Mutating a nanobody against a bacterial DUF4242 protein

The target is a bacterial DUF4242 domain-containing protein, and the sequence used here may be one domain of it.

Target sequence: MPKFLIEREIPGAGNLSTQELQAISQKSCSVLQSMGPQIQWVQSYVTGDKIYCVYIAPNEETIREHASQGGFPANRVSEIKSMIDPTTAE

Starting nanobody (VHH) sequence: QVQLVESGGGLVQPGGSLRLSCVASGFTSDDIATNWFRQAPGKEREFVAGVLIFLDVTYYADSVKGRFTVSRDDAKNTVYLQMNSLKPEDTGVYYCKRLSVGRTGSLWGQGTQVTVSS

Co-folded model of the target and the binder:
């Protein structure tokens, strides 16, 4: 199943409190439950003005449907073709 | 055809209050967020406050937390910024920006001047 990297432009995202991030996460999980097992949230990284999300889904359309139902931006959606880390150098 | 118009700026003494409005006209069904920015002369626009529409979550820059409040009137397609305990550092042109699902650029208003001085 493909993985996708989603860039979400949210000005001031780094100012979201723990409670606000919890609310965002709960909304995402609620949408995922309604969409079924074909889409899975792996992890997200919150920076100053962007959130970078990693999802498993069959296609970009499913990723954008989740964003639409949750009210999340999906400014760029890229299929992750491979992942590397220091062990790749070995 | 969608337009954003900010209003409610003006001259106010330190410690005073103002309420800014951001009125959207036209179709807005794919809105994700409305954000407030401000720009002092010679500086870049900086984030002030925002609301995530579906979650009704408001969030703020540290410099305004506790003094500024974002609210909405969806029937009027309006987002408000209530600014209390204003300081000279809050002086600038205030802009609202709408974020949407689409790929086309974000929509900005023309701005409203806020001046806080003795």
């Amino acid at each position: 199943m493909p993985k996708f990297l989603i860039e979400r432009e949210i000005p001031g995202a780094g100012n979201l409190s723990t409670q606000e991030l919890q609310a965002i996460s709960q909304k995402s999980c609620s949408v995922l439950q309604s969409m079924g097992p074909q889409i899975q949230w792996v992890q997200s990284y919150v920076t100053g003005d962007k959130i970078y999300c990693v999802y498993i889904a069959p296609n970009e359309e499913t990723i954008r449907e989740h964003a639409s139902q949750g009210g999340f931006p999906a400014n760029r959606v890229s299929e992750i073709k491979s992942m590397i880390d220091p062990t790749t150098a070995e | 055809q969608v337009q954003l118009v900010e209003s409610g700026g003006g001259l106010v003494q330190p410690g005073g209050s103002l309420r800014l409005s951001c009125v959207a006209s036209g179709f807005t069904s794919d809105d994700i967020a409305t954000n407030w920015f401000r720009q002092a002369p010679g500086k870049e626009r900086e984030f002030v406050a925002g609301v995530l529409i579906f979650l009704d979550v408001t969030y703020y820059a540290d410099s305004v937390k506790g003094r500024f409040t974002v609210s909405r009137d969806d029937a009027k397609n309006t987002v408000y910024l209530q600014m209390n305990s204003l300081k000279p550092e809050d002086t600038g042109v205030y802009y609202c920006k709408r974020l949407s699902v689409g790929r086309t650029g974000s929509l900005w208003g023309q701005g409203t001047q806020v001046t806080v001085s003795s």

The site on the target comprises a loop from Ile10 to Leu16, a helix bearing Glu20, Ile24 and Lys27, and a stretch from Gln69 to Pro73 where another helix gives way to a loop. The starting binder meets this surface with its first two complementarity-determining regions, CDR1 and CDR2, and with framework residues Phe37 and Phe47. Numbering is sequential along each chain and follows no antibody scheme.

All structures and binding effects described here are computed, not measured. Each mutant is made from, and compared with, the best design so far, called the baseline.

The first mutant changes binder tyrosine 59, in CDR2, to methionine. The tyrosine lies against target Ile10, Gly12 and Leu16 and forms a hydrogen bond to the backbone of Pro11. The mutant is predicted to bind worse, and the baseline stands. No reliable pose emerges, so the new contacts are unknown. A flexible, unbranched chain may fit this loop poorly.

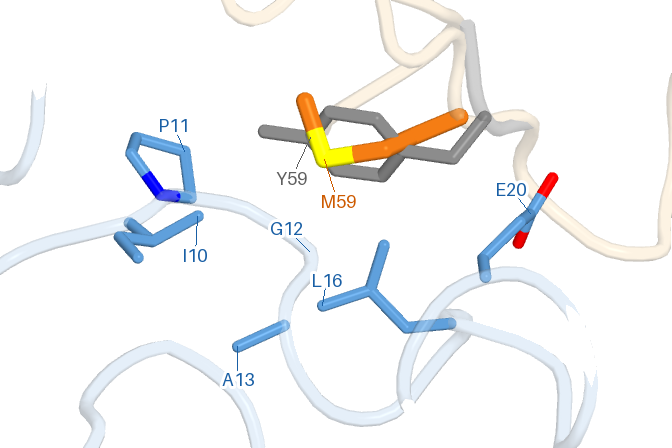
Binder tyrosine 59 (gray) to methionine (orange), laid onto the baseline pose, with target residues including Pro11, Gly12 and Leu16 in blue. Each close-up shows one of several predicted models, with close polar atoms joined by dashes; the discussion ignores those that don't recur across predictions.

Binder tyrosine 59 to arginine replaces the same ring and its hydrogen bond to target Pro11. The predicted effect is negative, so tyrosine stays. This mutant cannot be placed with confidence either. A long, charged side chain is plausibly a poor partner for the uncharged residues of the target loop.

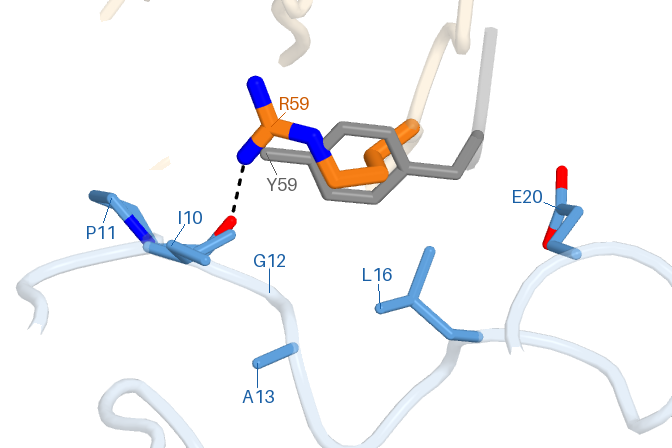
Binder tyrosine 59 to arginine, with target Ile10, Pro11, Gly12, Leu16 and Glu20.

Leucine 55 to valine alters a CDR2 residue that rests on Ile24 and Lys27 of the target helix. This mutant is a better predicted binder and becomes the baseline. Val55 touches the same residues, so a change of partners does not explain the gain. Valine is shorter and has fewer conformations, and it may make the contact at a smaller cost in freedom of movement.

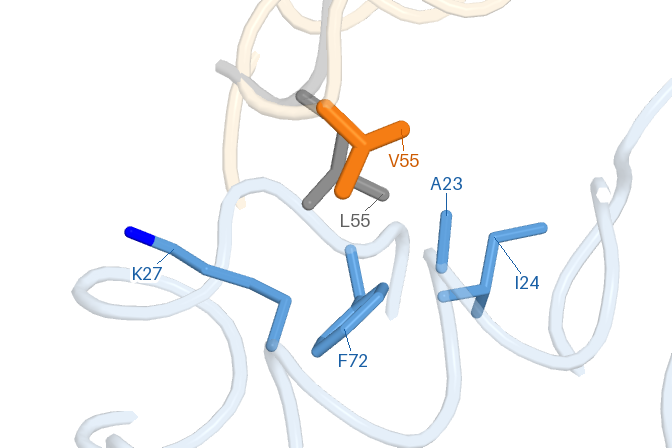
Binder leucine 55 to valine, with target Ala23, Ile24, Lys27 and Phe72.

In CDR1, asparagine 35 to aspartate changes a residue that sits against target Pro11. The predicted effect is strongly negative, and asparagine is retained. The mutant has no dependable pose. Because the two side chains are nearly the same shape, charge is the likely cause: a carboxylate is costly to remove from water, and proline offers it no compensating partner.

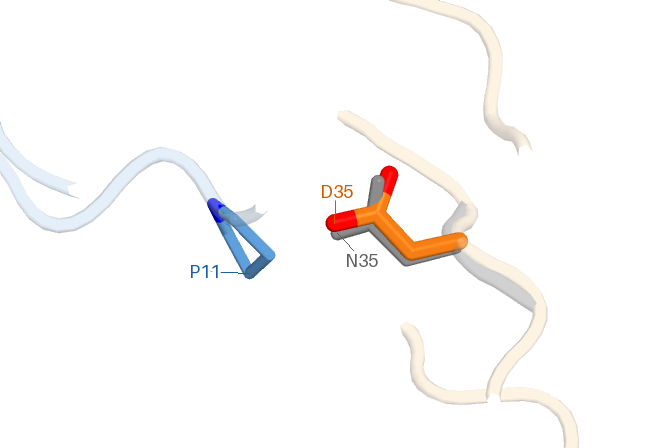
Binder asparagine 35 to aspartate, laid onto the baseline pose beside target Pro11.

Leucine 99 to tyrosine lies in CDR3, where the leucine only grazes target Glu9 and Pro11. The mutant is predicted to bind much worse and is set aside. Its position on the target is uncertain. Even a residue in light contact can have little room around it, and the larger ring may not fit.

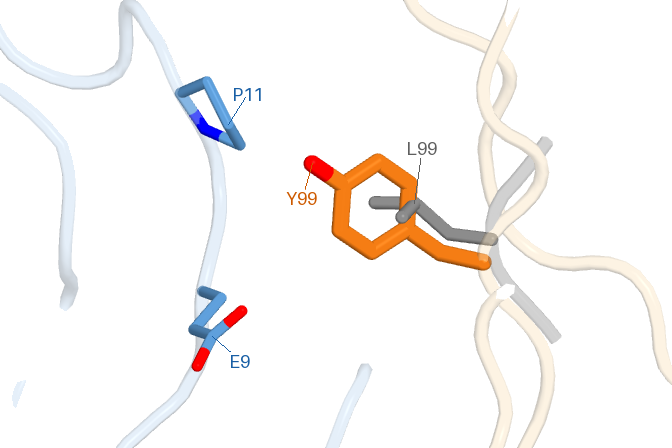
Binder leucine 99 to tyrosine, with target Glu9 and Pro11.

Valine 57 to serine changes a CDR2 side chain that leans on target Glu20. The result is a much poorer predicted binder, so valine stays. Ser57 hardly reaches Glu20. Glutamate has nonpolar carbons beneath its charged tip, and valine probably covers these in a way that the small, polar serine cannot.

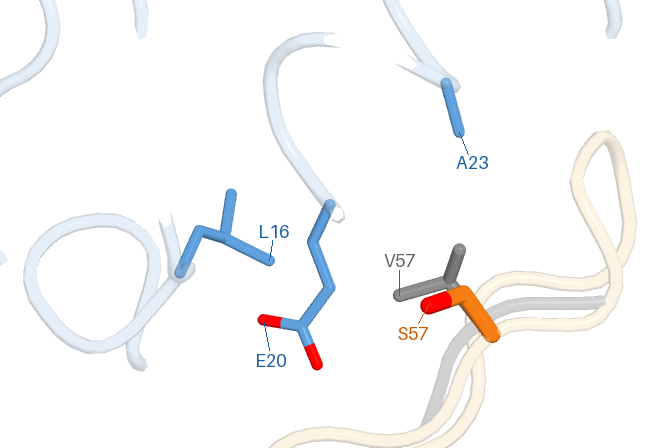
Binder valine 57 to serine, with target Leu16, Glu20 and Ala23.

Also in CDR2, leucine 52 to isoleucine reshapes a contact with target Ile24. The predicted effect is negative, and the baseline is unchanged. Ile52 brushes target Ile10, Leu16 and Ile24 without settling against any of them. The two residues are isomers, so moving the branch toward the backbone seems enough to loosen the fit.

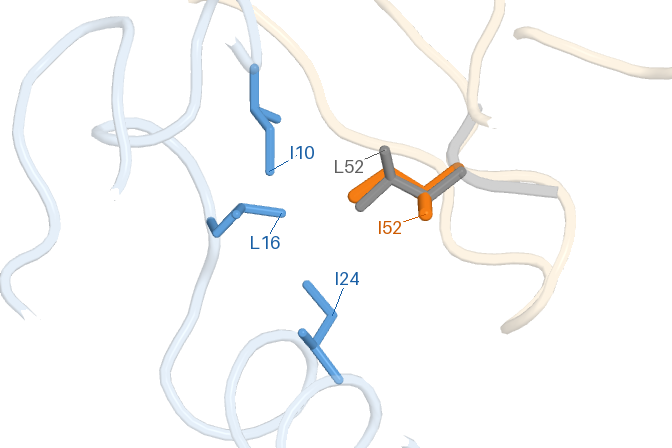
Binder leucine 52 to isoleucine, with target Ile10, Leu16 and Ile24.

Glycine 102 to alanine adds a methyl group in CDR3, where the glycine has only faint contact with target Arg64 and Ala74. The predicted effect is about neutral, and the mutation is not kept. Ala102 makes no lasting contact with the target, suggesting that this position contributes little to the interface.

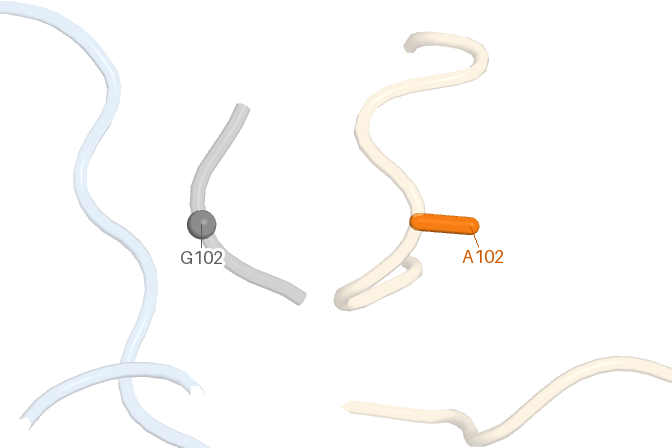
Binder glycine 102 to alanine, with the baseline laid onto the mutant pose and no target residue near enough to draw.

Binder tyrosine 59 to glutamine exchanges the ring for an amide. In the present baseline, the tyrosine donates a hydrogen bond to the target Pro11 backbone and touches Gly12 and Leu16. The mutant is predicted to bind much worse and is dropped. It yields no trustworthy pose. Glutamine can also donate hydrogen bonds, so that ability alone appears insufficient here.

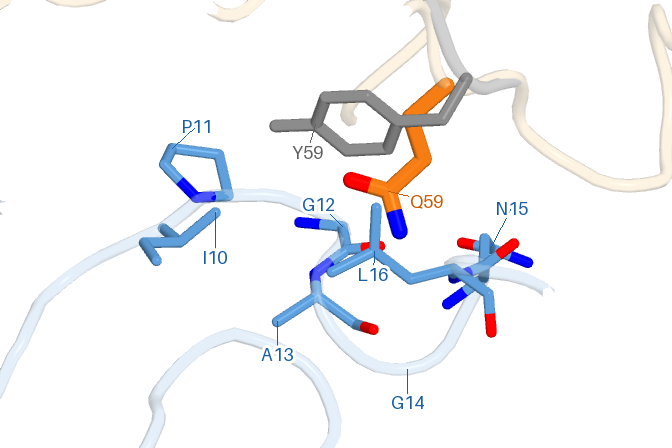
Binder tyrosine 59 to glutamine, laid onto the baseline pose, with target Ile10 through Leu16.

Binder tyrosine 59 to phenylalanine keeps the ring that meets target Gly12 and Leu16 and removes the hydroxyl that bonds to Pro11. This is a much poorer predicted binder, and the baseline holds. No pose is reliable enough to show new contacts. One inference is that an aromatic ring sits well here only when a hydroxyl anchors it.

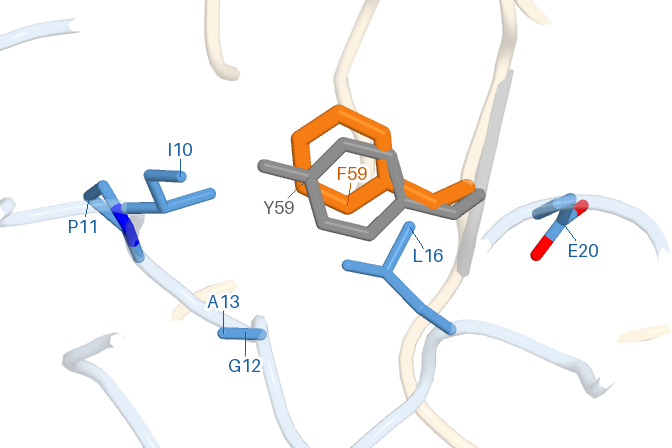
Binder tyrosine 59 to phenylalanine, laid onto the baseline pose, with target Pro11, Gly12 and Leu16.

Arginine 103 to proline replaces a CDR3 residue that skims target Arg64, Ala74 and Asn75. The mutant is predicted to bind about as well as the baseline, which keeps its arginine. Pro103 has no persistent target contact. Since removing a charge and constraining the backbone make so little difference, this part of CDR3 is probably peripheral.

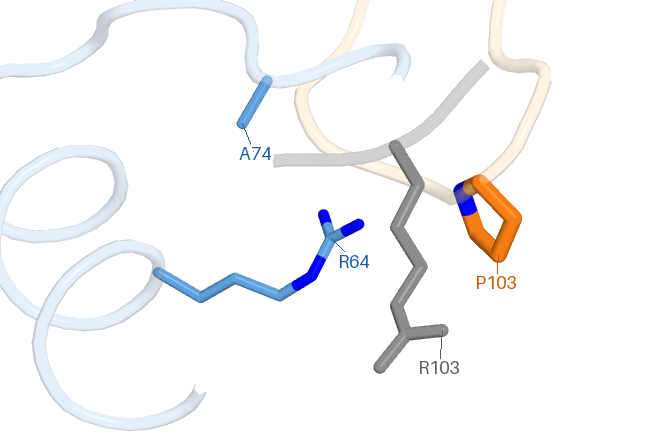
Binder arginine 103 to proline, with target Arg64 and Ala74.

Aspartate 31 to asparagine removes a charge from CDR1, at a residue with no stable contact with the target. The predicted effect is positive, and Asn31 joins Val55 in the baseline. The asparagine makes no stable contact either, while binder Phe54 loses its contact with target Lys27. These contacts do not explain the gain, which might arise indirectly from charge or loop conformation.

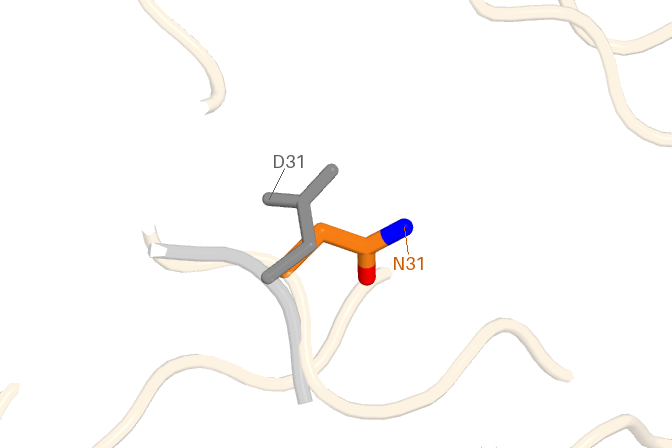
Binder aspartate 31 to asparagine, with no target residue near enough to draw.

Binder leucine 52 to arginine puts a charged group where the leucine meets target Ile24. The mutant is predicted to bind much worse, so leucine remains. A convincing pose is lacking. Taken with the isoleucine result, this suggests a closely fitted nonpolar space that accepts neither different branching nor a long, charged chain.

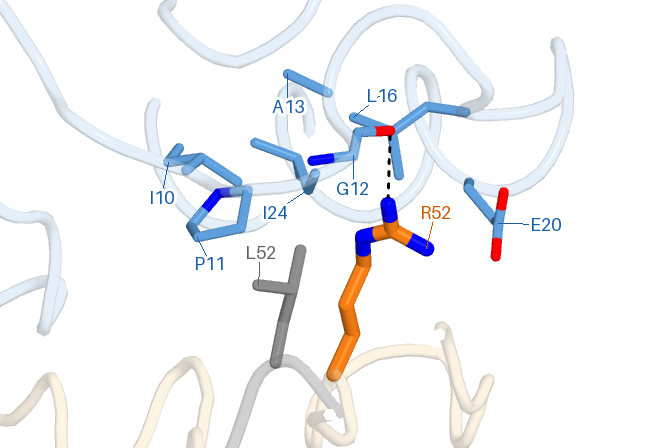
Binder leucine 52 to arginine, with target residues including Ile10, Leu16, Glu20 and Ile24.

Phenylalanine 54 to arginine replaces a CDR2 ring that, in this baseline, lies against target Ile24, Gly71 and Phe72. The predicted effect is strongly negative, and the mutation is discarded. Where the mutant would sit is unclear. The flat ring probably bridges the target helix and the neighbouring loop, a largely nonpolar setting that offers little to a positive charge.

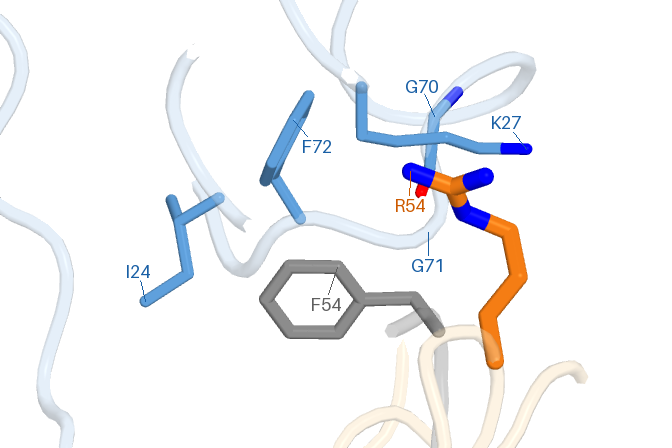
Binder phenylalanine 54 to arginine, laid onto the baseline pose, with target Ile24, Lys27, Gly70, Gly71 and Phe72.

Leucine 99 to arginine changes a CDR3 residue that now rests on target Pro11. The mutant is a much poorer predicted binder and is not carried forward. It adopts a different pose, in which Arg99 lies along target Asn15 and Glu20, forming a hydrogen bond to the Asn15 backbone and a salt bridge with Glu20. These attractive contacts apparently fail to make up for leaving the original arrangement. As with tyrosine, the larger and more polar residue may not fit where leucine does.

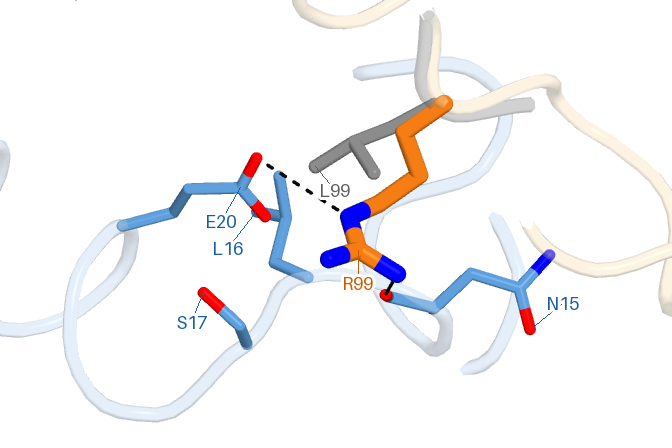
Binder leucine 99 to arginine, with the baseline laid onto the mutant pose, beside target Asn15, Leu16, Ser17 and Glu20.

Binder tyrosine 59 to isoleucine replaces the ring that now touches target Pro11, Gly12 and Leu16, along with its hydrogen bond to the Pro11 backbone. The predicted effect is strongly positive, and Ile59 enters the baseline. Isoleucine keeps the contacts with Gly12 and Leu16 but makes no such hydrogen bond. Elsewhere, binder Ile32 gains contact with target Phe72, binder Leu52 with target Ile10, and binder Phe54 with target Gln69. Phe54 also parts from target Ile24 and Phe72, and binder Val55 from target Ala23.

A compact, branched, nonpolar residue may let the whole interface settle in a way that flexible methionine, polar glutamine and arginine, and bulky phenylalanine do not. The hydrogen bond would then be useful to a ring but unnecessary for isoleucine. The comparison is imperfect, because those other mutants lack Asn31.

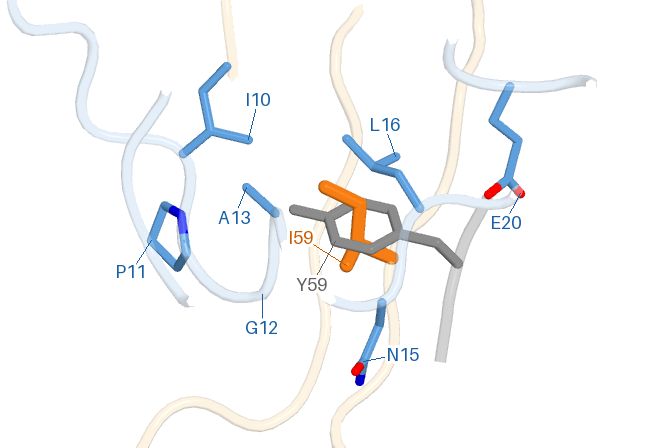
Binder tyrosine 59 to isoleucine, with target residues including Pro11, Gly12, Asn15 and Leu16.

Isoleucine 32 to alanine shortens a CDR1 side chain that spans target Gly71, Phe72 and Pro73. The mutant is predicted to bind much worse, and isoleucine is kept. Ala32 reaches only Pro73. Binder Phe54 shifts from target Gln69 and Gly70 to Ile24 and Phe72, binder Val101 picks up target Gly71, and binder Leu99 loses target Pro73. The bulk of isoleucine seems necessary to cover this loop, and the rearrangement apparently cannot replace it.

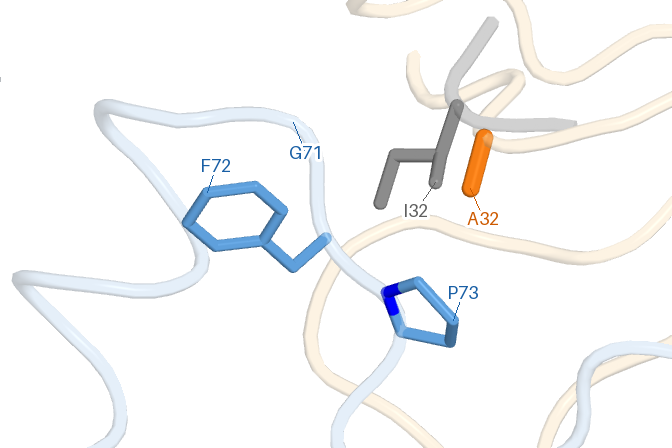
Binder isoleucine 32 to alanine, with target Gly71, Phe72 and Pro73.

The best design overall carries three mutations: aspartate 31 to asparagine, leucine 55 to valine and tyrosine 59 to isoleucine. It is predicted to bind much better than the starting nanobody, and its interface is modelled with confidence.

Final nanobody sequence: QVQLVESGGGLVQPGGSLRLSCVASGFTSDNIATNWFRQAPGKEREFVAGVLIFVDVTIYADSVKGRFTVSRDDAKNTVYLQMNSLKPEDTGVYYCKRLSVGRTGSLWGQGTQVTVSS

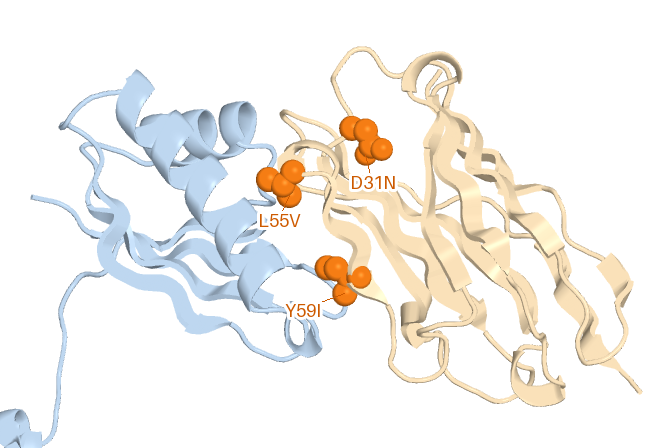
The final complex, with the target in pale blue, the binder in pale orange and the side chains of binder Asn31, Val55 and Ile59 as orange spheres.

Against this target, the predictions favor a closely fitted, mostly nonpolar surface centred on CDR2. At the target loop around Pro11, they favor compact, branched isoleucine at binder position 59, facing Gly12 and Leu16, and neutral asparagine over aspartate at position 35. Binder Phe37 and Phe47 also cover Pro11, and binder Asp62 and the backbone of Tyr60 form hydrogen bonds to target Asn15, although no mutant tests these four residues.

Along the target helix from Glu20 to Lys27, the preferred binder residues are leucine at 52 and valine at 55 and 57, and shape appears to matter as well as hydrophobicity. The target stretch from Gln69 to Pro73 is best served, among the residues tried, by the nonpolar bulk of binder Ile32, Phe54 and Leu99. Outside the main contacts, asparagine is favored over aspartate at binder position 31, while the changes at 102 and 103 make little predicted difference.

The predictions argue against introducing charge at binder positions 35, 52, 54, 59 and 99, shrinking Ile32 or Val57, and enlarging Leu99. They favor side chains that fit the site as a whole, even at the price of a hydrogen bond.